Engineer: What is the target?

Analyst: An SseB N-terminal domain-containing protein from Kytococcus, possibly just one domain of it. The site combines strand, helix and loop, with both hydrophobic and acidic side chains. All structures and binding outcomes here are computed predictions, not assay measurements.

Engineer: The target sequence is: MDLAMPAPNETDRLHAMTRNRGDQDTITALWKVGFALPRWWFLPAGPEGSVAPAAAEIEGVMMLLGFTSSERARHFAVEQGMIDPEQPADLLAKEPIEIVRGAGDFLTAGIKGVVMDVHISGWFAPFEGLGPMWRRATGTPLD

The starting binder, a nanobody numbered sequentially along its chain, is: DVQLVESGGGLVQPGGSLRLSCAASESIDPSVAMAWYRQGPGEQRELVAVITAGLIQIYADSVKGRFTISRDNAKNMVYLLMSNLRPEDTAVYYCNRYGKGPWGQGTQVTVSS

Backbone model:
């Protein structure tokens, strides 16, 4: 069975705009759309009873692997040979604010940032900058 | 089916290093993810590390920054380089296709003073 590409979404377009110019307003617009998603999706990692979002080494940096949809997370897992094309994916869903609030814990665990849709657009931020970006993009408090 | 044989285990002091090897009897399908698992005394088998078809390395929280998984498809090998070992890393280590069995005998790693 051929693995169909996930449908494009607005973060793909906005990310492409940031690559042409790295201006602050375009970057903020991307993160605004990303933070407005109801859920970010993750591959599970760790033993039963302490399952957490998977992190991977990307260009020498340990990064949390996030996806803008469950379809994209599944597409990644199939593309990477982790599951068969007909196999259902076992995924974690988190609200984006949970990830922002957890930035300190991730840093303590040696995870330096989050990358979204790594096999498609791959937009990312360091965890040290995620709180400031949340405030700039949403105008809402973390607490 | 491809048979997988783990080796390289042994007794090591805390802070020490070991390199585990997984030798396949036939070519490892480059399109499938390979993984290391471990099972400590009285515990359930747990995923330690994955090396994907695209060579993305995924790690359990407990080993991040200390373990490195790699694959050499030309040699039919998968490796786990373990550094800064701790007593809680003591386990039998198994190599397999990610999410699949059956399991081989594994290789024992013991971290003890």
């Amino acid at each position: 069975m051929d693995l169909a590409m996930p449908a494009p979404n607005e973060t793909d377009r906005l990310h492409a705009m940031t690559r042409n110019r790295g201006d602050q307003d375009t970057i903020t617009a991307l993160w605004k759309v990303g933070f407005a998603l109801p859920r970010w999706w993750f591959l599970p990692a760790g033993p039963e009873g302490s399952v957490a979002p998977a992190a991977a080494e990307i260009e020498g940096v340990m990064m949390l692997l996030g996806f803008t949809s469950s379809e994209r997370a599944r597409h990644f897992a199939v593309e990477q040979g982790m599951i068969d094309p007909e196999q259902p994916a076992d995924l974690l869903a988190k609200e984006p604010i949970e990830i922002v609030r957890g930035a300190g814990d991730f840093l303590t665990a040696g995870i330096k940032g989050v990358v979204m849709d790594v096999h498609i657009s791959g937009w990312f931020a360091p965890f040290e900058g995620l709180g400031p970006m949340w405030r700039r993009a949403t105008g809402t408090p973390l607490d | 089916d491809v048979q997988l044989v783990e080796s390289g285990g042994g007794l090591v002091q805390p802070g020490g290093s070991l390199r585990l090897s997984c030798a396949a009897s036939e070519s490892i399908d480059p399109s499938v993810a390979m993984a290391w698992y471990r099972q400590g005394p009285g515990e359930q088998r747990e995923l330690v590390a994955v090396i994907t078809a695209g060579l993305i390395q995924i790690y359990a929280d407990s080993v991040k920054g200390r373990f490195t998984i790699s694959r050499d498809n030309a040699k039919n090998m998968v490796y786990l380089l373990m550094s800064n070992l701790r007593p809680e890393d003591t386990a039998v280590y198994y190599c397999n296709r990610y999410g699949k069995g059956p399991w081989g005998q594994g290789t024992q790693v013991t971290v003890s003073s």

One variant changes the binder's Val32 to Arg in CDR1, and Gly54 to Arg and Ile58 to Phe in CDR2. On the target, Val32 grazes Gly81, Gly54 hydrogen-bonds through its backbone to Gln80, and Ile58 rests on Met82. Does this sacrifice binding strength?

Analyst: No, predicted strength improves, and this becomes the parent sequence. Arg32 forms a salt bridge with target Asp84, while Arg54 keeps the backbone bond and leans on Gln80. Phe58 spreads across the target's Leu43, Ala54, Ala55, Ala56, Leu65, Phe76 and Met82. Charge pairing and a better-filled hydrophobic patch could both help, but the credit cannot be divided.

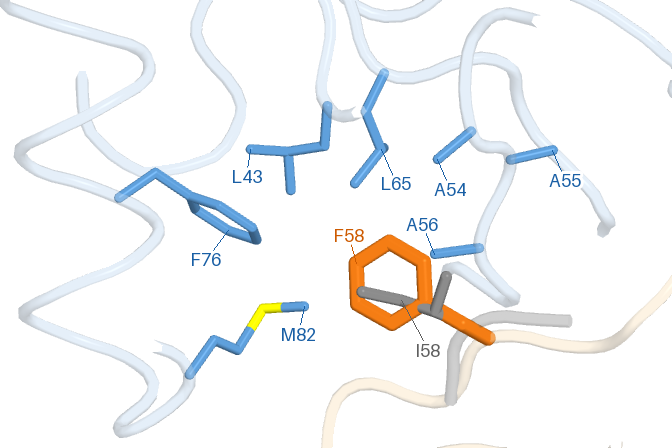
Ile58 to Phe, old side chain gray and new orange, with target residues including Leu43, Leu65, Phe76 and Met82 in blue. Throughout, dashed lines are the polar contacts of just the one model drawn; the text counts only contacts that most of the models share.

Engineer: In this parent, the binder's CDR3 residue Lys100 has no steady target contact. True or false: Lys100 to Gly would favor binding.

Analyst: False; it is predicted to disfavor binding strongly. Glycine makes no steady contact either, so contacts do not explain this. Lost positive charge or a floppier loop might.

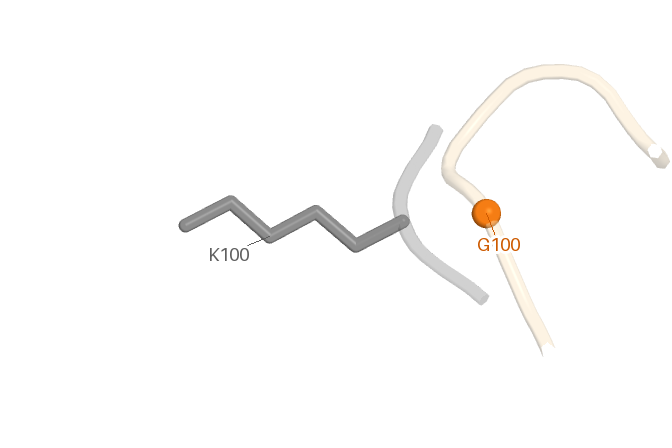
Lys100 to Gly, with no target residue near enough to draw.

Engineer: The binder's Ala33, in CDR1, shares a backbone hydrogen bond with target Gly81 and touches Met82. How does Ala33 to Tyr affect affinity?

Analyst: Predicted affinity falls sharply, and no reliable binding arrangement emerges. With the backbones so close, there is probably no room for a ring.

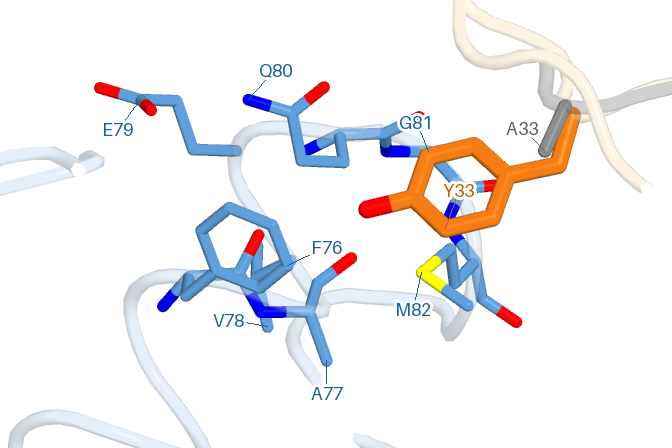
Ala33 to Tyr, overlaid on the parent's pose near target Gln80, Gly81 and Met82.

Engineer: The binder's Ile56 in CDR2 lies against target Phe76 and Gln80, and Tyr98 in CDR3 against Met82. Do Ile56 to Ser and Tyr98 to Leu leave binding intact?

Analyst: No, modelled binding is badly impaired, with no dependable placement. Both edits shrink side chains that cover hydrophobic target surface, so either could be responsible.

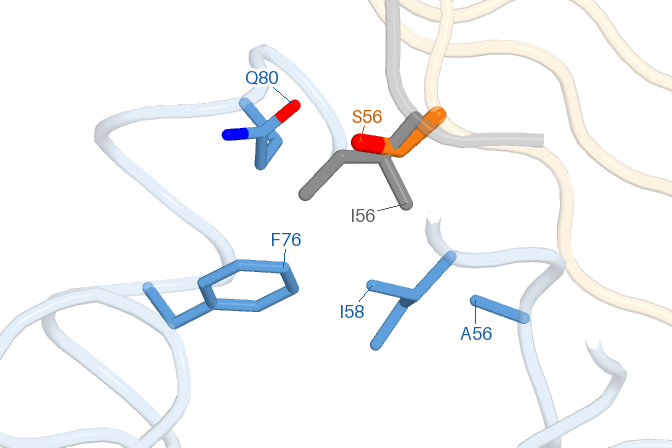
Ile56 to Ser, with target Ala56, Ile58, Phe76 and Gln80.

Engineer: Take binder Ala33 to His with Ile56 to Phe, replacing the residues against target Met82 and Phe76, respectively. Is strength sacrificed?

Analyst: Yes, predicted strength drops steeply, and the complex is uncertain. Histidine may crowd position 33, as suspected for tyrosine, but the phenylalanine's effect is not separable.

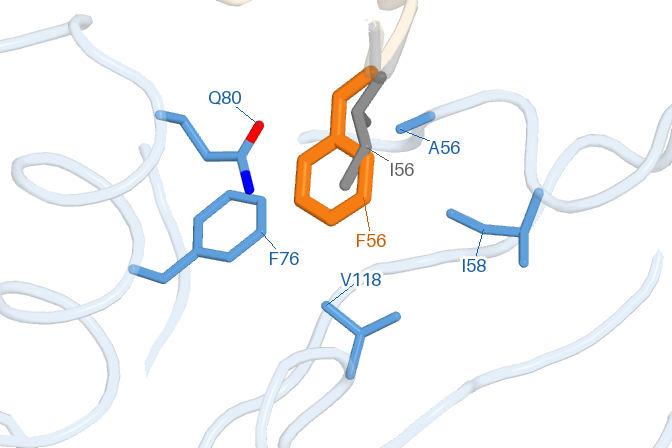
Ile56 to Phe, overlaid on the parent's pose near target Ile58, Phe76 and Gln80.

Engineer: The binder's Gln57, in CDR2, pairs backbone to backbone with target Glu57. True or false: Gln57 to Leu would favor binding.

Analyst: False; expected binding is far weaker, with no convincing pose. Leucine could make the same backbone bond, so perhaps a greasy side chain is unwelcome beside the acidic glutamate.

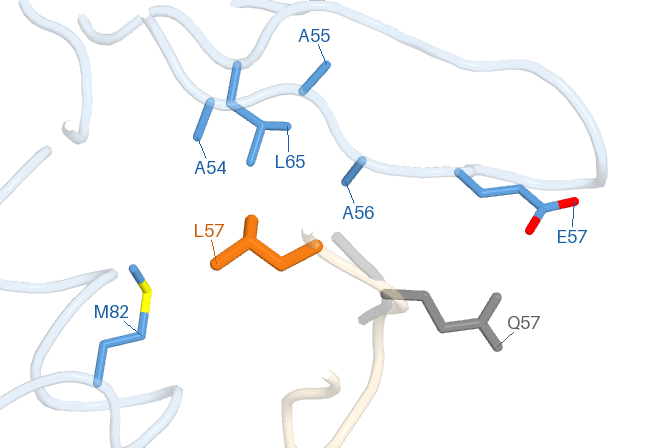
Gln57 to Leu, with target Ala55, Ala56 and Glu57.

Engineer: Neither the binder's Leu55, in CDR2, nor Lys100 touches the target steadily. Evaluate Leu55 to Gly with Lys100 to Arg.

Analyst: Predicted affinity increases, making this the parent sequence. Gly55 only brushes target Gln80, and Arg100 only brushes Asp84, which explains little. Glycine may ease the CDR2 turn, or arginine may reach the acid more readily.

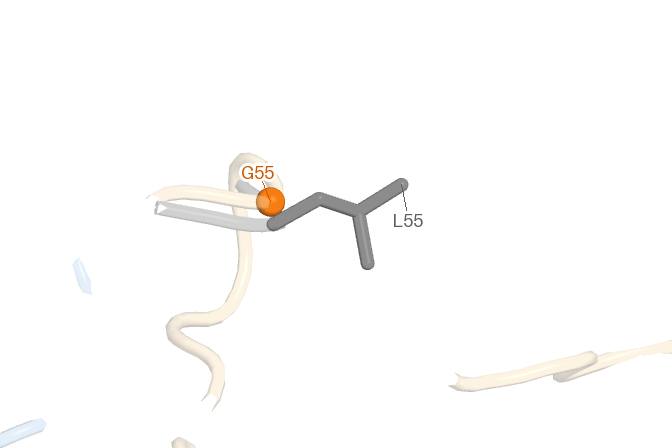
Leu55 to Gly, with no target residue within drawing range.

Engineer: The binder's Ala33 still meets target Gly81 and Met82. Does Ala33 to Gly leave binding intact?

Analyst: No, computed binding suffers greatly, and the binder has no trustworthy placement. Since both larger and smaller residues fare poorly, alanine's methyl probably fills a tight space while steadying the backbone.

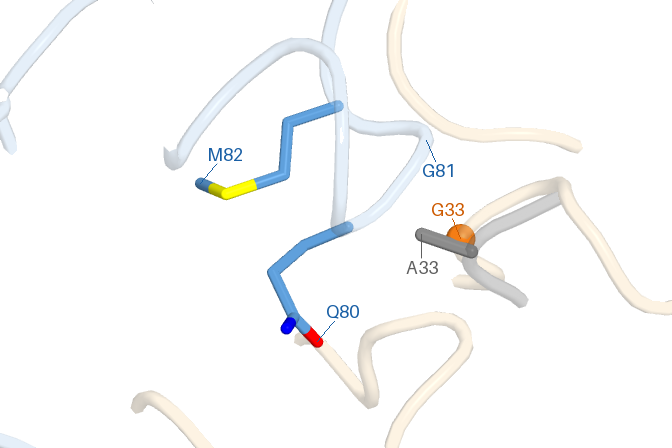
Ala33 to Gly, with target Gln80, Gly81 and Met82.

Engineer: Binder Gln57 retains its backbone bond to target Glu57. Does Gln57 to Arg cost strength?

Analyst: No, predicted strength improves, and the edit joins the parent sequence. Arg57 keeps that bond and adds a salt bridge to the same glutamate, while binder Ile56 gains contact with target Ile58. Complementary charge is the likely benefit, consistent with leucine's poor showing.

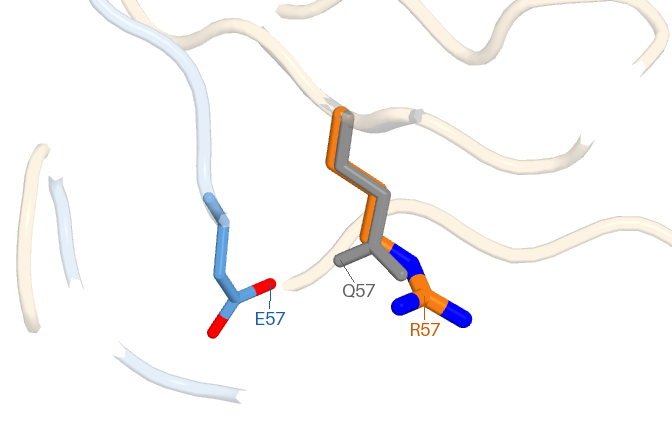
Gln57 to Arg, with target Glu57.

Engineer: The binder's Phe58 covers the target's Ala54 to Ala56 stretch, Leu65, Phe76 and Met82. True or false: Phe58 to Tyr would favor binding.

Analyst: False; it is predicted to disfavor binding heavily, leaving the pose unresolved. The added hydroxyl probably lacks room or a hydrogen-bond partner in this nonpolar patch.

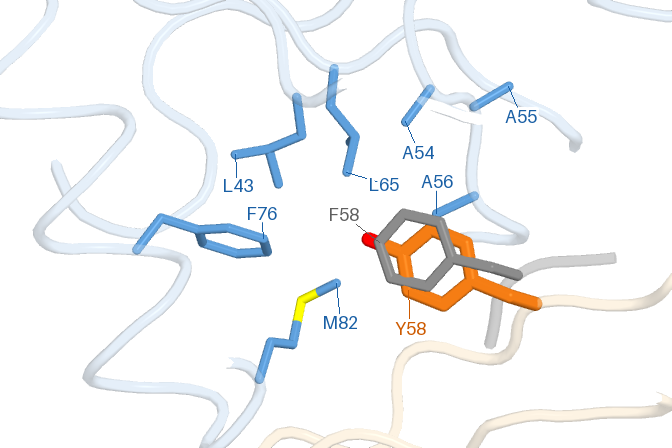
Phe58 to Tyr, with target Leu43, Leu65, Phe76 and Met82.

Engineer: The binder's Thr52, in CDR2, and Arg54 both hydrogen-bond to and lean on target Gln80. Thr52 also touches Met82, and Arg100 now forms a salt bridge with Asp84. Evaluate Thr52 to Gln, Arg54 to Leu and Arg100 to His together.

Analyst: Expected affinity decreases greatly, without a credible complex. Glutamine may be too long for threonine's place, and two positive charges are essentially lost near an acidic surface. No single edit can be blamed.

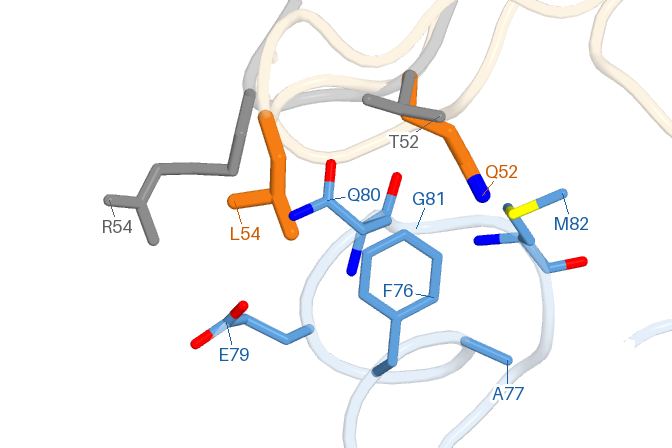
Arg54 to Leu and Thr52 to Gln, overlaid on the parent's pose near target Glu79, Gln80 and Met82.

Engineer: Binder Gly55 grazes target Gln80, and Arg57 holds Glu57 by backbone and salt bridge. Do Gly55 to Asn and Arg57 to Lys leave binding intact?

Analyst: Yes, predicted binding is essentially untouched, and the parent sequence stays. Asn55 makes no steady contact, Lys57 keeps the backbone bond without the salt bridge, and Arg54 gains contact with target Glu79. Positive charge near Glu57 may suffice without a fixed pairing.

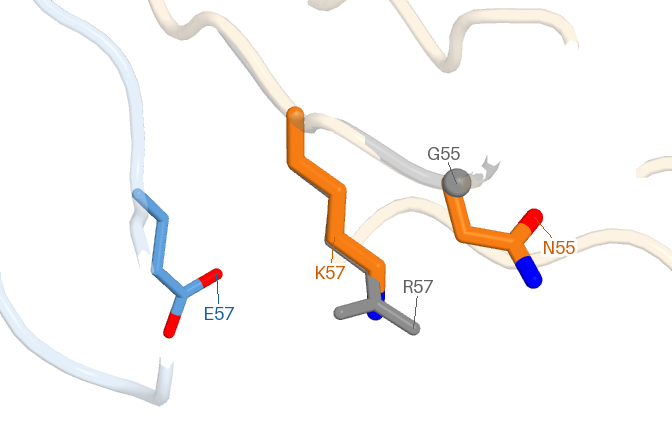
Arg57 to Lys and Gly55 to Asn, with target Glu57.

Engineer: The binder's Ser31 in CDR1 brushes target Gln80 and Gly81, Tyr59 in CDR2 brushes Glu57 and Met62, and Arg100 pairs with Asp84. Do Ser31 to Asp, Tyr59 to Arg and Arg100 to Lys sacrifice strength?

Analyst: No, modelled strength is about the same, so the parent sequence stands. Asp31 skims Gly81, Arg59 pairs with Glu57 and rests on Met62, and Lys100 keeps the Asp84 bridge. Binder Ile56 gains contact with Gln80, while framework Lys64 loses Met62. Gains and losses may cancel.

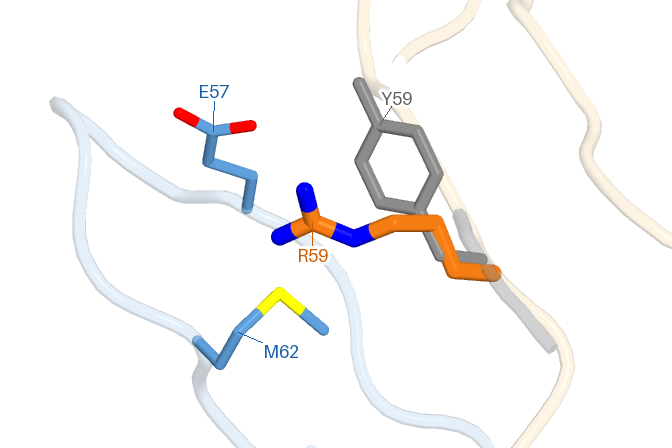
Tyr59 to Arg, with target Glu57 and Met62.

Engineer: Binder Arg32 pairs with target Asp84, Arg54 holds Gln80, and Phe58 covers the hydrophobic patch. True or false: reverting Arg32 to Val, Arg54 to Gly and Phe58 to Ile would favor binding.

Analyst: False; predicted binding is far weaker. Val32 merely grazes Gly81, Gly54 keeps just the backbone bond, and Ile58 reaches only Leu65 and Met82. Binder Ile56 also loses target Ile58, and a salt bridge from binder Arg97 to Asp84 evidently cannot compensate. The trio seems to matter even alongside the later edits.

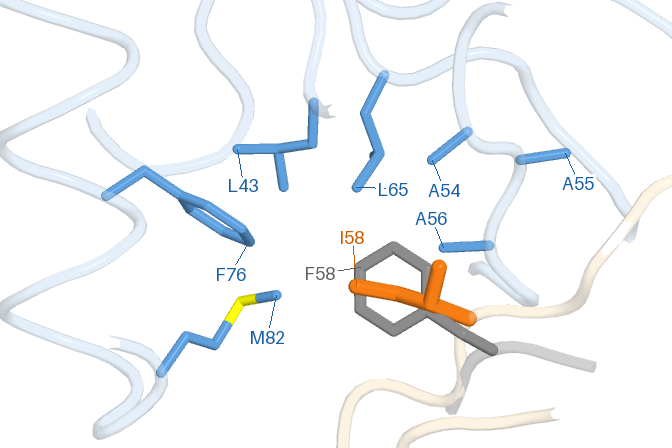
Phe58 to Ile, with target Leu43, Leu65, Phe76 and Met82.

Engineer: Evaluate binder Ala33 to Pro, Arg54 to Leu and Arg57 to Glu. The old residues make backbone bonds to target Gly81, Gln80 and Glu57, respectively, and Arg57 has its salt bridge.

Analyst: Predicted affinity drops greatly, with no reliable pose. Proline lacks a backbone hydrogen to donate, leucine removes a charge, and glutamate would face another glutamate. Any of these could contribute.

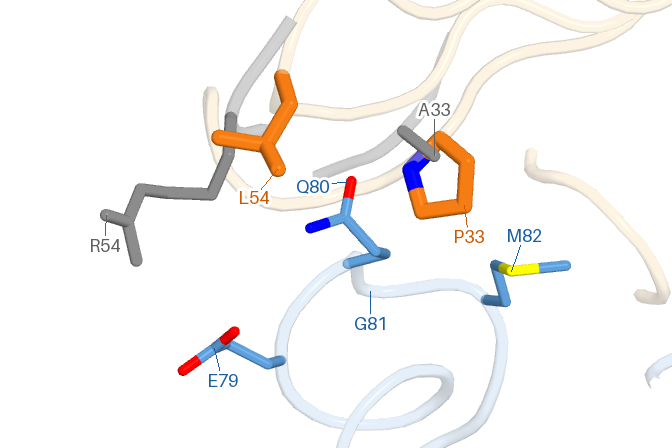
Arg54 to Leu and Ala33 to Pro, with target Glu79, Gln80, Gly81 and Met82.

Engineer: Binder Arg32 pairs with target Asp84, and Ile56 lies on target Ile58 and Phe76. Do Arg32 to Lys and Ile56 to Thr leave binding intact?

Analyst: No, they impair computed binding. Lys32 keeps the salt bridge, while Thr56 trades hydrophobic contact for a hydrogen bond to Gln80. Arg54 loses its backbone bond to Gln80 and touches Glu79. The lost packing is a plausible cause, though not isolated.

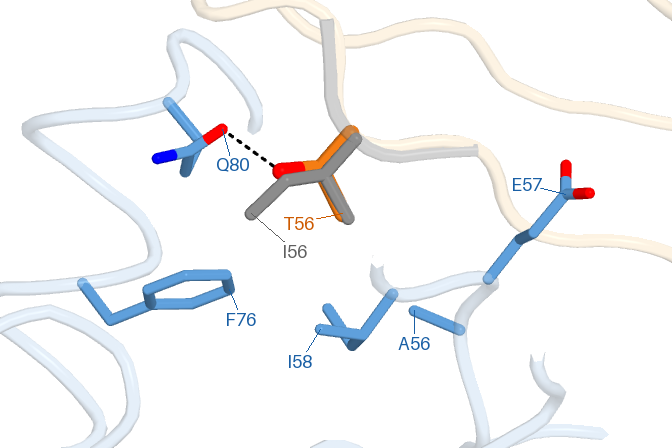
Ile56 to Thr, with target Ile58, Phe76 and Gln80.

Engineer: Which design comes out best?

Analyst: The parent sequence carrying Arg32, Arg54, Gly55, Arg57, Phe58 and Arg100. It is predicted to bind far better than the start, with a confidently modelled interface.

Its sequence is: DVQLVESGGGLVQPGGSLRLSCAASESIDPSRAMAWYRQGPGEQRELVAVITARGIRFYADSVKGRFTISRDNAKNMVYLLMSNLRPEDTAVYYCNRYGRGPWGQGTQVTVSS

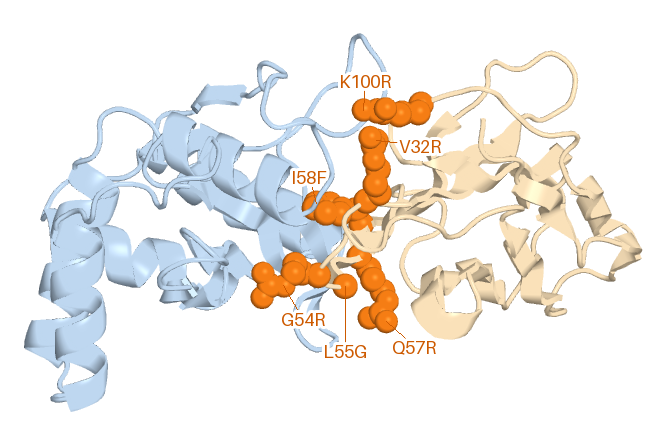
The final complex, target pale blue and binder pale orange, with side chains that differ from the start as orange spheres.

Engineer: What does this target want from a binder?

Analyst: The predictions favor a hydrophobic center flanked by positive charge. Binder Phe58 fills the patch around target Leu65, Phe76 and Met82, supported by Ile56 and Tyr98. Ala33 fits against the target's Gly81 and Met82, while binder Thr52, Ala53 and Arg54 hydrogen-bond to Gln80. Arg32 and Arg100 face target Asp84, and Arg57 faces Glu57, with lysine apparently tolerated at 57 and 100.

They disfavor tyrosine or glycine at binder position 33, tyrosine at 58, leucine at 57 and glycine at 100. Small polar residues at 56 and an acid at 57 also look risky, though that evidence comes only from combined edits.